# Mutating a minibinder against CheW

The surface this binder covers on CheW, a bacterial chemotaxis protein from Pseudomonadota, is mostly β-strand, with hydrophobic side chains bordered by charged ones. The 63-residue binder pairs its second strand with a target strand and lays its helix alongside.

Target: MDSAHALQTLAEPARQNGDMHDHQCLSFVSGGTHFGVDIAAVKEILQYAGVTEVPMTPPCIRGVINLRGLVVPVVDLAIRLERQPSPPGRRACVIIVELTDGAERHDIGVLVDGVSEVVDVAASEVMPVPNFGTAVRADFIRGMVNRGESFLILLDITSTFDFQELAGVRLAALDHH

Starting binder: PKYGYSLDIEILLPNGRIKRIVFRPIEVGDEDEEEMREFVEESIRLFRRNPRVRVTLRKRPKR

Computed backbone of the complex, before any changes:
């Protein structure tokens, strides 16, 4: 069934209540685990083609890319989540995410092993993450969703990629001398 | 002899508006064409699993 036909039918304002979910997430894989981020924050997706390394950045900053003349830092998600990093495979992608820090907006790239699909998520489907067996900071996780054969872990992009916590990033200083 | 591909991803949001995202694969030469095709085809298949998502393939010249 062609999704284009459904999109044309539903392009009108969403005053009809139907079965629309509360939000949508871009799902992706990092270290064999499925994660999701709010689709509203996603600006674009790039196939990973390397980064320019920058000295004196935190370990989770893999480097920078030039995105249409702008310098965008690339966060290695595995390292940010205190997991073991692995070399990027052929499916590796950089998800460009817009962050808001007060009145400021800036873009960060998130290096992941591969992107998957857009997942419709109802607020009622989101479960808390159990504390046992995880080293990931609890404030990085909004919750998890049962997808049948696997779980989708929803990241809180504001906490996970908090620019103030990444304040040692020389890239911001380079842009604002 | 391909220069590269991009995917235009259109997502019908709960409020009825369309969000657009570009997925830009690496531009490659002929020796990588089969790998690029497989990557693009898999990406399209995965995004199209959601009926609220429309994916359009675009061919782009190498920059």
């Amino acid at each position: 069934m062609d999704s284009a036909h459904a999109l044309q039918t539903l392009a009108e304002p969403a005053r009809q209540n139907g079965d629309m979910h509360d939000h949508q997430c871009l799902s992706f894989v990092s270290g064999g685990t499925h994660f999701g981020v709010d689709i509203a924050a996603v600006k674009e997706i790039l196939q990973y083609a390397g980064v320019t390394e920058v000295p004196m950045t935190p370990p989770c900053i893999r480097g920078v890319i030039n995105l249409r003349g702008l310098v965008v830092p690339v966060v290695d998600l595995a390292i940010r989540l205190e997991r073991q990093p692995s070399p990027p495979g052929r499916r590796a992608c950089v998800i460009i995410v817009e962050l808001t820090d007060g009145a400021e907006r800036h873009d960060i790239g998130v290096l992941v092993d591969g992107v998957s699909e857009v997942v419709d998520v109802a607020a009622s489907e989101v479960m808390p993450v159990p504390n046992f067996g995880t080293a990931v900071r609890a404030d990085f996780i909004r919750g998890m969703v049962n997808r049948g054969e696997s779980f989708l872990i929803l990241l809180d992009i504001t906490s996970t990629f908090d620019f103030q916590e990444l304040a040692g990033v020389r890239l911001a200083a380079l842009d604002h001398h | 002899p391909k220069y590269g591909y991009s995917l235009d991803i259109e997502i019908l949001l709960p409020n009825g508006r369309i969000k657009r995202i570009v997925f830009r694969p690496i531009e490659v030469g002929d020796e990588d064409e089969e790998e690029m095709r497989e990557f693009v085809e898999e990406s399209i298949r995965l995004f199209r699993r959601n009926p609220r998502v429309r994916v359009t393939l675009r061919k782009r010249p190498k920059r």

Every structure and binding effect here is a model's prediction, not an experimental finding. Each round mutates the baseline, the best design so far.

## Round 1: E35R

What does reversing a charge do? Binder E35, on the helix, forms a salt bridge with target R90. The modelled interaction holds steady, and the baseline stays. R35 puts like charges close together, so the bridge appears dispensable.

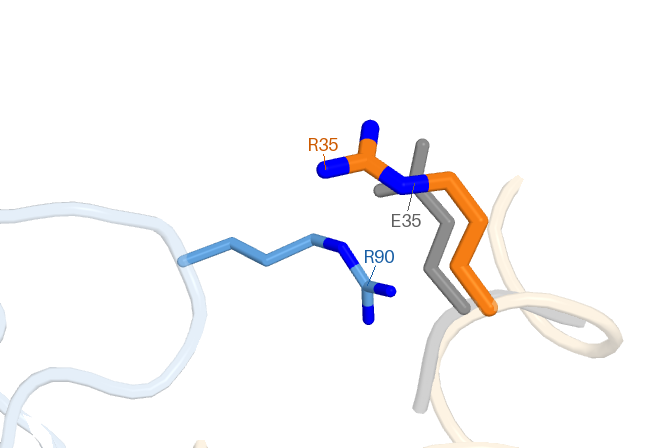
E35R beside target R90, with the old side chain gray, the new one orange and target residues blue. In every panel, a dashed line is a polar contact in that particular model; the text goes by what most predictions agree on, which may be fewer bonds.

## Round 2: K19F

How does a ring compare with lysine? Binder K19, on the second strand, touches target I39 and A40 and hydrogen-bonds to the V42 backbone. The modelled interaction gets much weaker, and the mutation is dropped. The variant cannot be placed reliably, leaving no contacts to explain why.

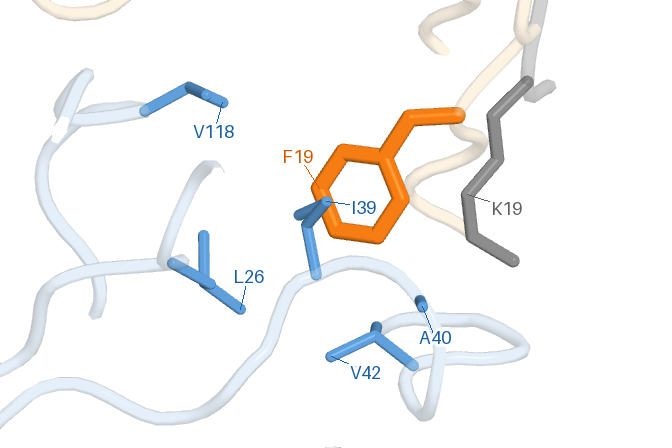
K19F, laid onto the earlier pose, near target I39, A40 and V42.

## Round 3: K19V/L46V

What happens with two valines? One replaces the same lysine, the other binder L46, which rests against target S116. A far weaker modelled interaction rules the pair out. The binder shifts, with V19 against target I39 and I45, and V46 against S116 and E117. Binder I11, L12 and I21 lose contacts, which may contribute, but neither mutation can be singled out.

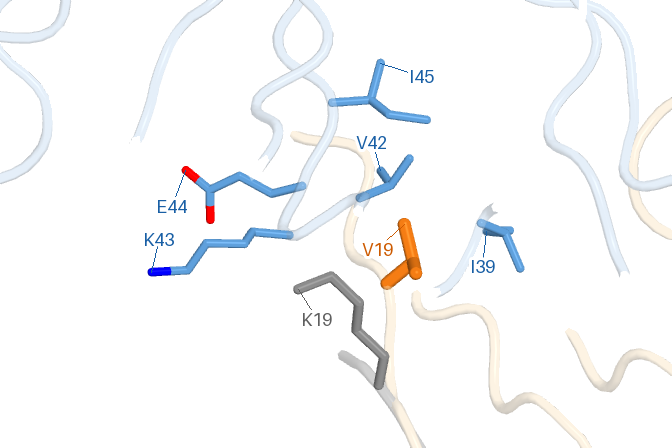
K19V near target I39 and I45, with the old binder laid onto the new pose.

## Round 4: I26V

Does one methyl group matter? Binder I26 touches target A49 and makes a backbone hydrogen bond to Q47. The modelled interaction is about the same, so isoleucine stays. V26 leans against target Q47 and keeps the bond, which needs no particular side chain.

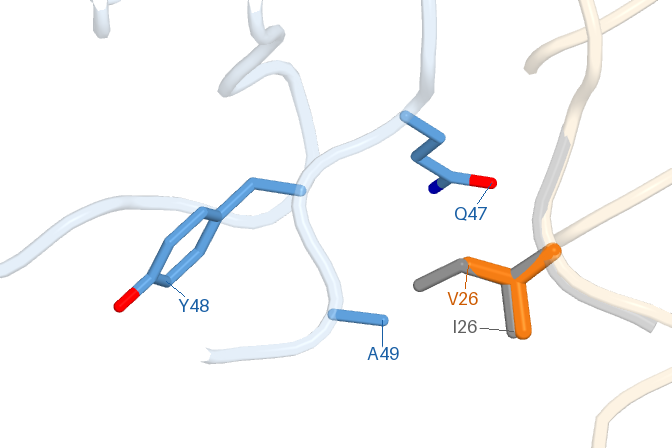
I26V beside target Q47, Y48 and A49.

## Round 5: P14F/M36Q

What comes of changing loop and helix together? Binder P14 grazes target D22, H23 and Q24, while M36 just reaches target Q47. The modelled interaction gets stronger, making this the new baseline. F14 lies against those same loop-facing residues and target D120, and Q36 hydrogen-bonds to target Q47. Either the broader contact or the amide pairing could be responsible.

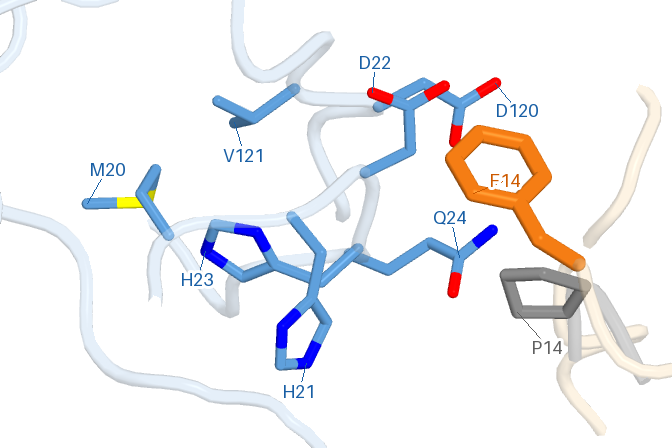
P14F among target D22, H23, Q24 and D120.

## Round 6: F23M

How does a flexible chain compare with a ring? Binder F23 sits against target I45 and C93. With no real change in the modelled interaction, the baseline stands. M23 loses C93 but keeps I45, perhaps the more important partner.

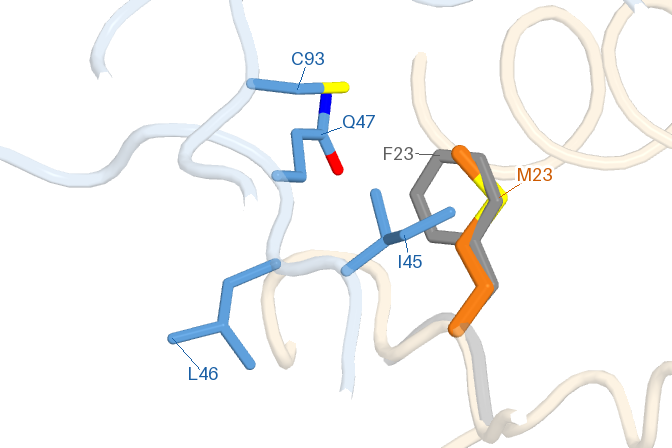
F23M near target I45 and C93.

## Round 7: F14P/F47L

What do two phenylalanines contribute? Binder F14 covers target D22, H23, Q24 and D120, and F47 meets target L26, V115 and V118. The modelled interaction stays level, and the pair is set aside. Both replacements make only light contact, while binder L12 regains a backbone hydrogen bond to target Q24. Neither ring seems essential, hinting that Q36 mattered in round 5.

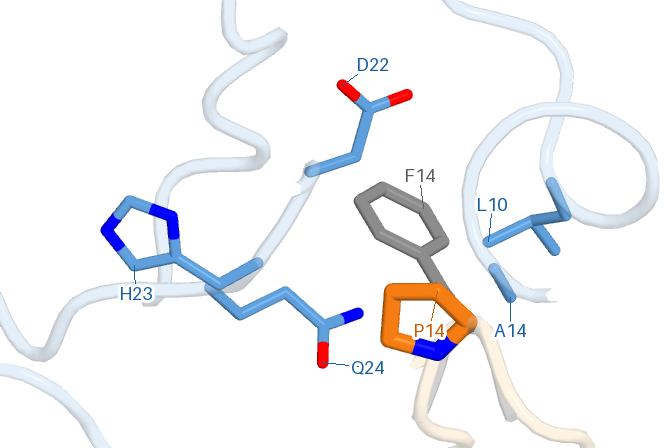
F14P near target D22, H23 and Q24, with the old binder laid onto the new pose.

## Round 8: F39Y/R52L

What if a hydroxyl arrives and a charge leaves? Binder F39 contacts target Q47 and R91, and R52 forms a salt bridge with target D120. The modelled interaction hardly moves, so neither mutation is kept. Y39 adds a hydrogen bond to the target R91 backbone, while L52 gives up the bridge. The effects may cancel, or both may be small.

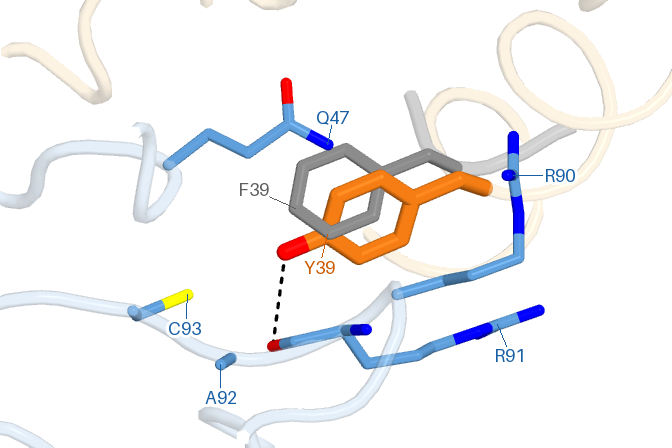
F39Y near target Q47 and R91.

## Round 9: P25F

What follows from replacing a strand proline? Binder P25 only brushes target Q47. The modelled interaction strengthens, and F25 joins the baseline. The ring also makes little contact, but elsewhere binder P1 meets target A49, R24 meets target L46, and E35 forms its salt bridge with target R90. Proline constrains the backbone, so removing it may let the strand settle better.

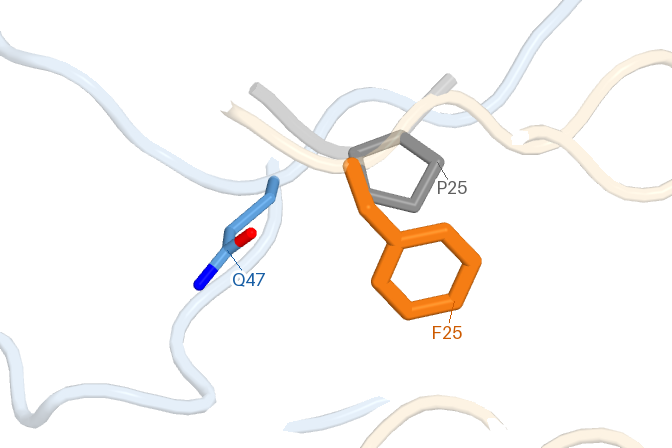
P25F next to target Q47.

## Round 10: F14L

How does leucine fare in the loop? Binder F14 spans target D22, H23, Q24 and D120. The modelled interaction is essentially unchanged, and F14 stays. L14 keeps all but D120, suggesting that contact adds little.

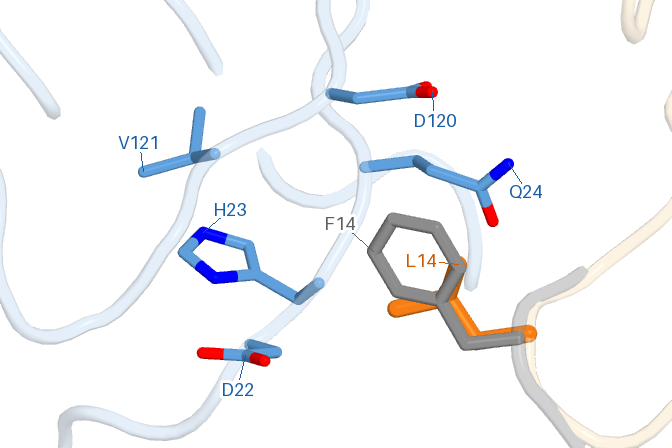
F14L near target D22, H23, Q24 and D120.

## Round 11: E42N/V53I

What do a neutral amide and an extra methyl do? Binder E42 pairs with target R91, and V53 touches target V118. Neither is adopted, as the modelled interaction remains similar. N42 loses the salt bridge. I53 keeps the V118 contact while binder I11 loses it, so packing may simply be redistributed.

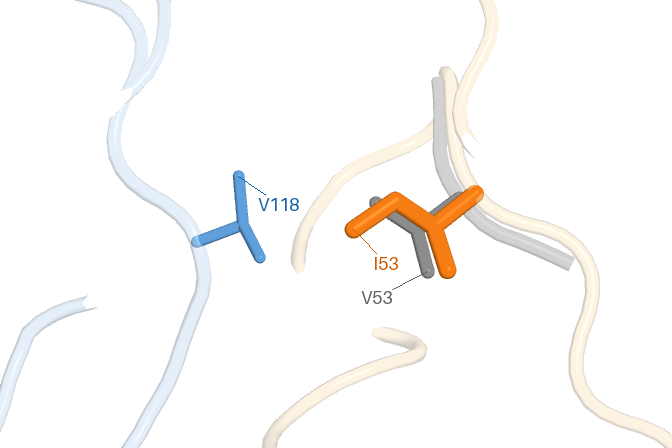
V53I against target V118.

## Round 12: K19E/V22E

How do two acids sit on the pairing strand? Binder K19 hydrogen-bonds to the backbone of target A40 and V42, and V22 pairs backbone to backbone with target I45. The modelled interaction shows little difference, leaving the baseline in place. E22 preserves the pairing, while E19 makes only faint contact. The lysine's bonds are apparently optional here.

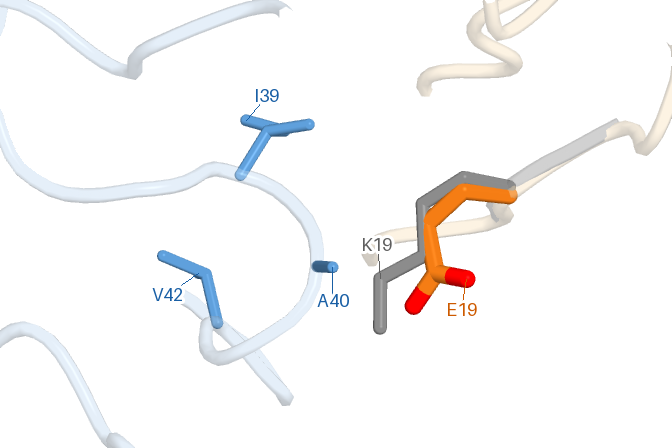
K19E near target I39, A40 and V42.

## Round 13: E35A/F39Y

What if the helix loses an acid and gains a hydroxyl? Binder E35 pairs with target R90, and F39 touches target Q47 and R91. Again the modelled interaction is comparable, and the baseline holds. A35 scarcely reaches R90, and Y39 bonds to the R91 backbone. As in round 1, the bridge seems expendable.

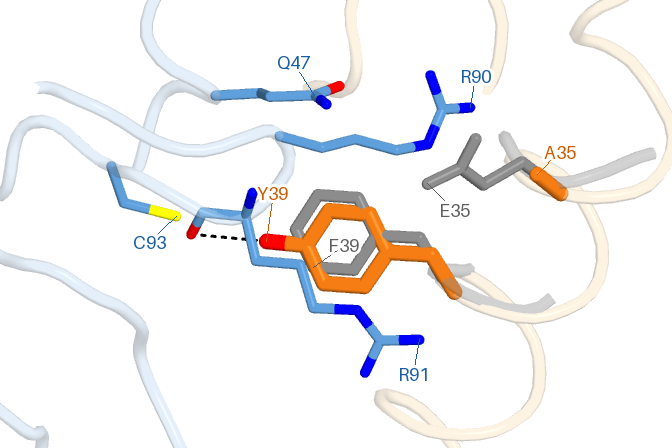
F39Y and E35A near target Q47, R90 and R91.

## Round 14: F25L

Does ring versus branched chain matter here? Binder F25 has only glancing contact with target Q47. The modelled interaction keeps its strength, and F25 remains. L25 is just as peripheral, supporting the idea that round 9 owed more to losing proline than to gaining a ring.

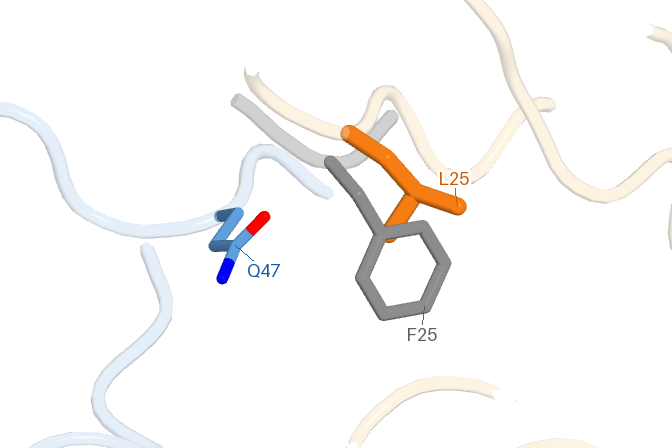
F25L next to target Q47.

## Round 15: F25L/F47K

What happens when a lysine accompanies that leucine? Binder F25 skims target Q47, while F47 nestles among target L26, V115, E117 and V118. The modelled interaction weakens sharply, and the pair is discarded. No dependable pose emerges. Since F25L alone was neutral, F47K is the likely cause, probably because it puts a charge into a largely hydrophobic patch.

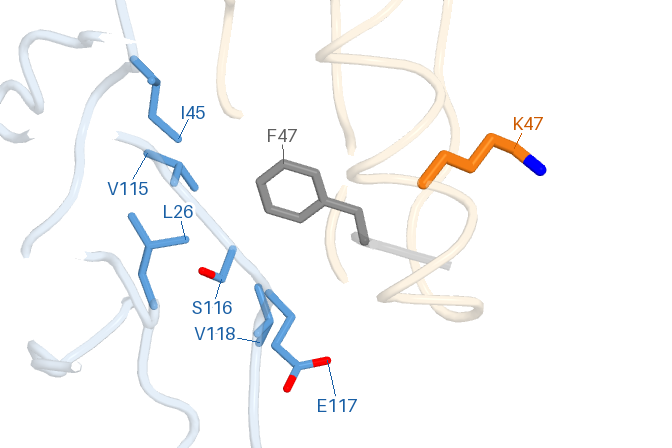
F47K among target L26, V115, E117 and V118.

## Round 16: K19W

How does the largest side chain fare? Binder K19 touches target A40 and bonds to the A40 and V42 backbone. The modelled interaction is about even, so lysine stays. W19 contacts target I39 and A40 and hydrogen-bonds to the I39 and V42 backbone. Neither bulk nor lost charge therefore explains round 2 easily, though the baseline has since changed.

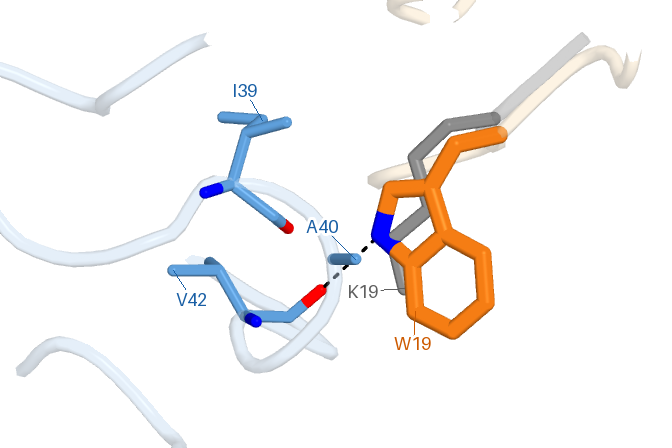
K19W beside target I39, A40 and V42.

## Round 17: D32W/R52Y

What do aromatics do in place of charges? Binder D32 lightly contacts target R90, and R52 pairs with target D120. No clear shift appears in the modelled interaction, and both are passed over. W32 lies against R90, as aromatic rings often do with arginine, while Y52 loses the salt bridge. This could be an even trade.

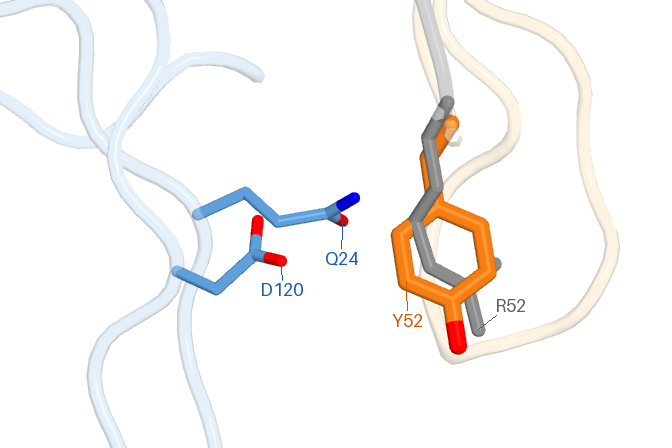
R52Y near target Q24 and D120.

## Round 18: I21L/F23H

How does the strand respond to an isomer and a polar ring? Binder I21 contacts target I39, V42, E44 and I45, and F23 contacts target I45, C93 and V115. The modelled interaction is much as before, as is the baseline. L21 loses only E44, and H23 touches I45 and hydrogen-bonds to its backbone. Keeping I45 covered may be enough.

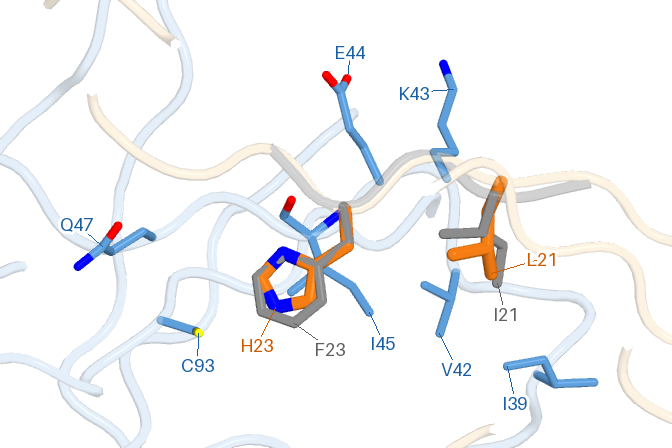
I21L and F23H near target I39, V42, I45 and C93.

## Round 19: I21W/R24Y

What do larger rings do on this strand? Binder I21 sits against target I39, V42, E44 and I45. Binder R24 pairs with the target's I45 and Q47 backbone, touches L46 and forms a salt bridge with E44, close to the like-charged R68. The modelled interaction neither gains nor loses appreciably, so the baseline stays. W21 extends to target L26 and V118. Y24 keeps the backbone pairing but sheds both attraction and repulsion, which may balance.

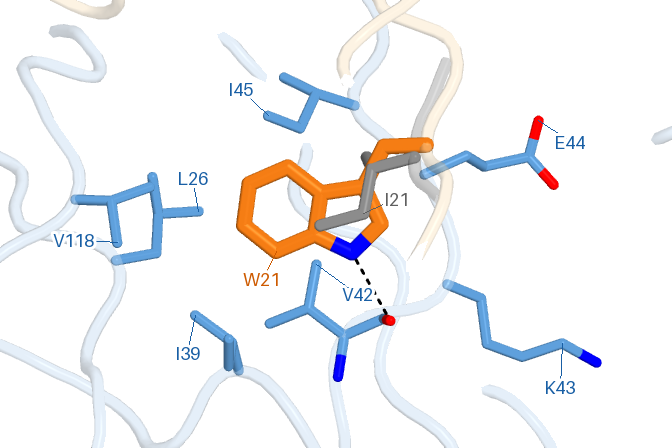
I21W among target L26, I39, V42, I45 and V118.

## What CheW wants from a binder

The best design comes from round 9 and carries P14F/P25F/M36Q. Its modelled interaction is far stronger than the starting design's, with a confidently predicted interface.

Final binder: PKYGYSLDIEILLFNGRIKRIVFRFIEVGDEDEEEQREFVEESIRLFRRNPRVRVTLRKRPKR

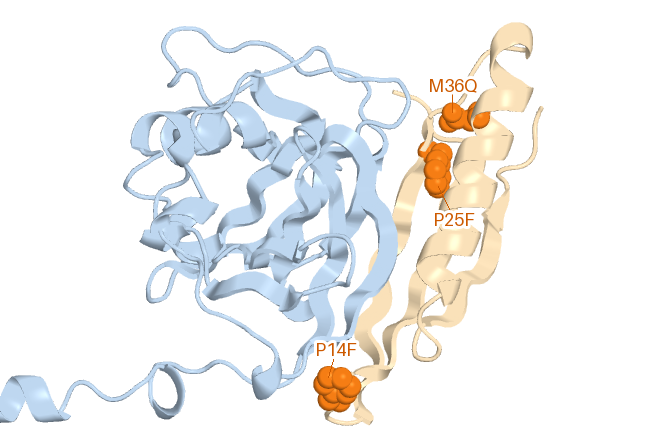
The final complex, with the target pale blue, the binder pale orange and side chains that differ from the start as orange spheres.

The predictions favor a binder strand whose residues 22, 24 and 26 hydrogen-bond through their backbone to target I45 and Q47, with phenylalanine or leucine rather than proline at 25. Binder positions 11, 21, 23, 47 and 53 cover the hydrophobic surface around target I39, I45 and V118. Nonpolar side chains suit them, with latitude in size and room for histidine at 23. Glutamine at binder 36, facing target Q47, is favored together with phenylalanine at 14, where leucine does equally well.

Salt bridges to target R90, R91 and D120 look individually negotiable. The predictions argue against lysine at binder 47, and call for caution at 19: tryptophan and glutamate are tolerated in the designs tried, but K19F and K19V/L46V greatly weaken the modelled interaction.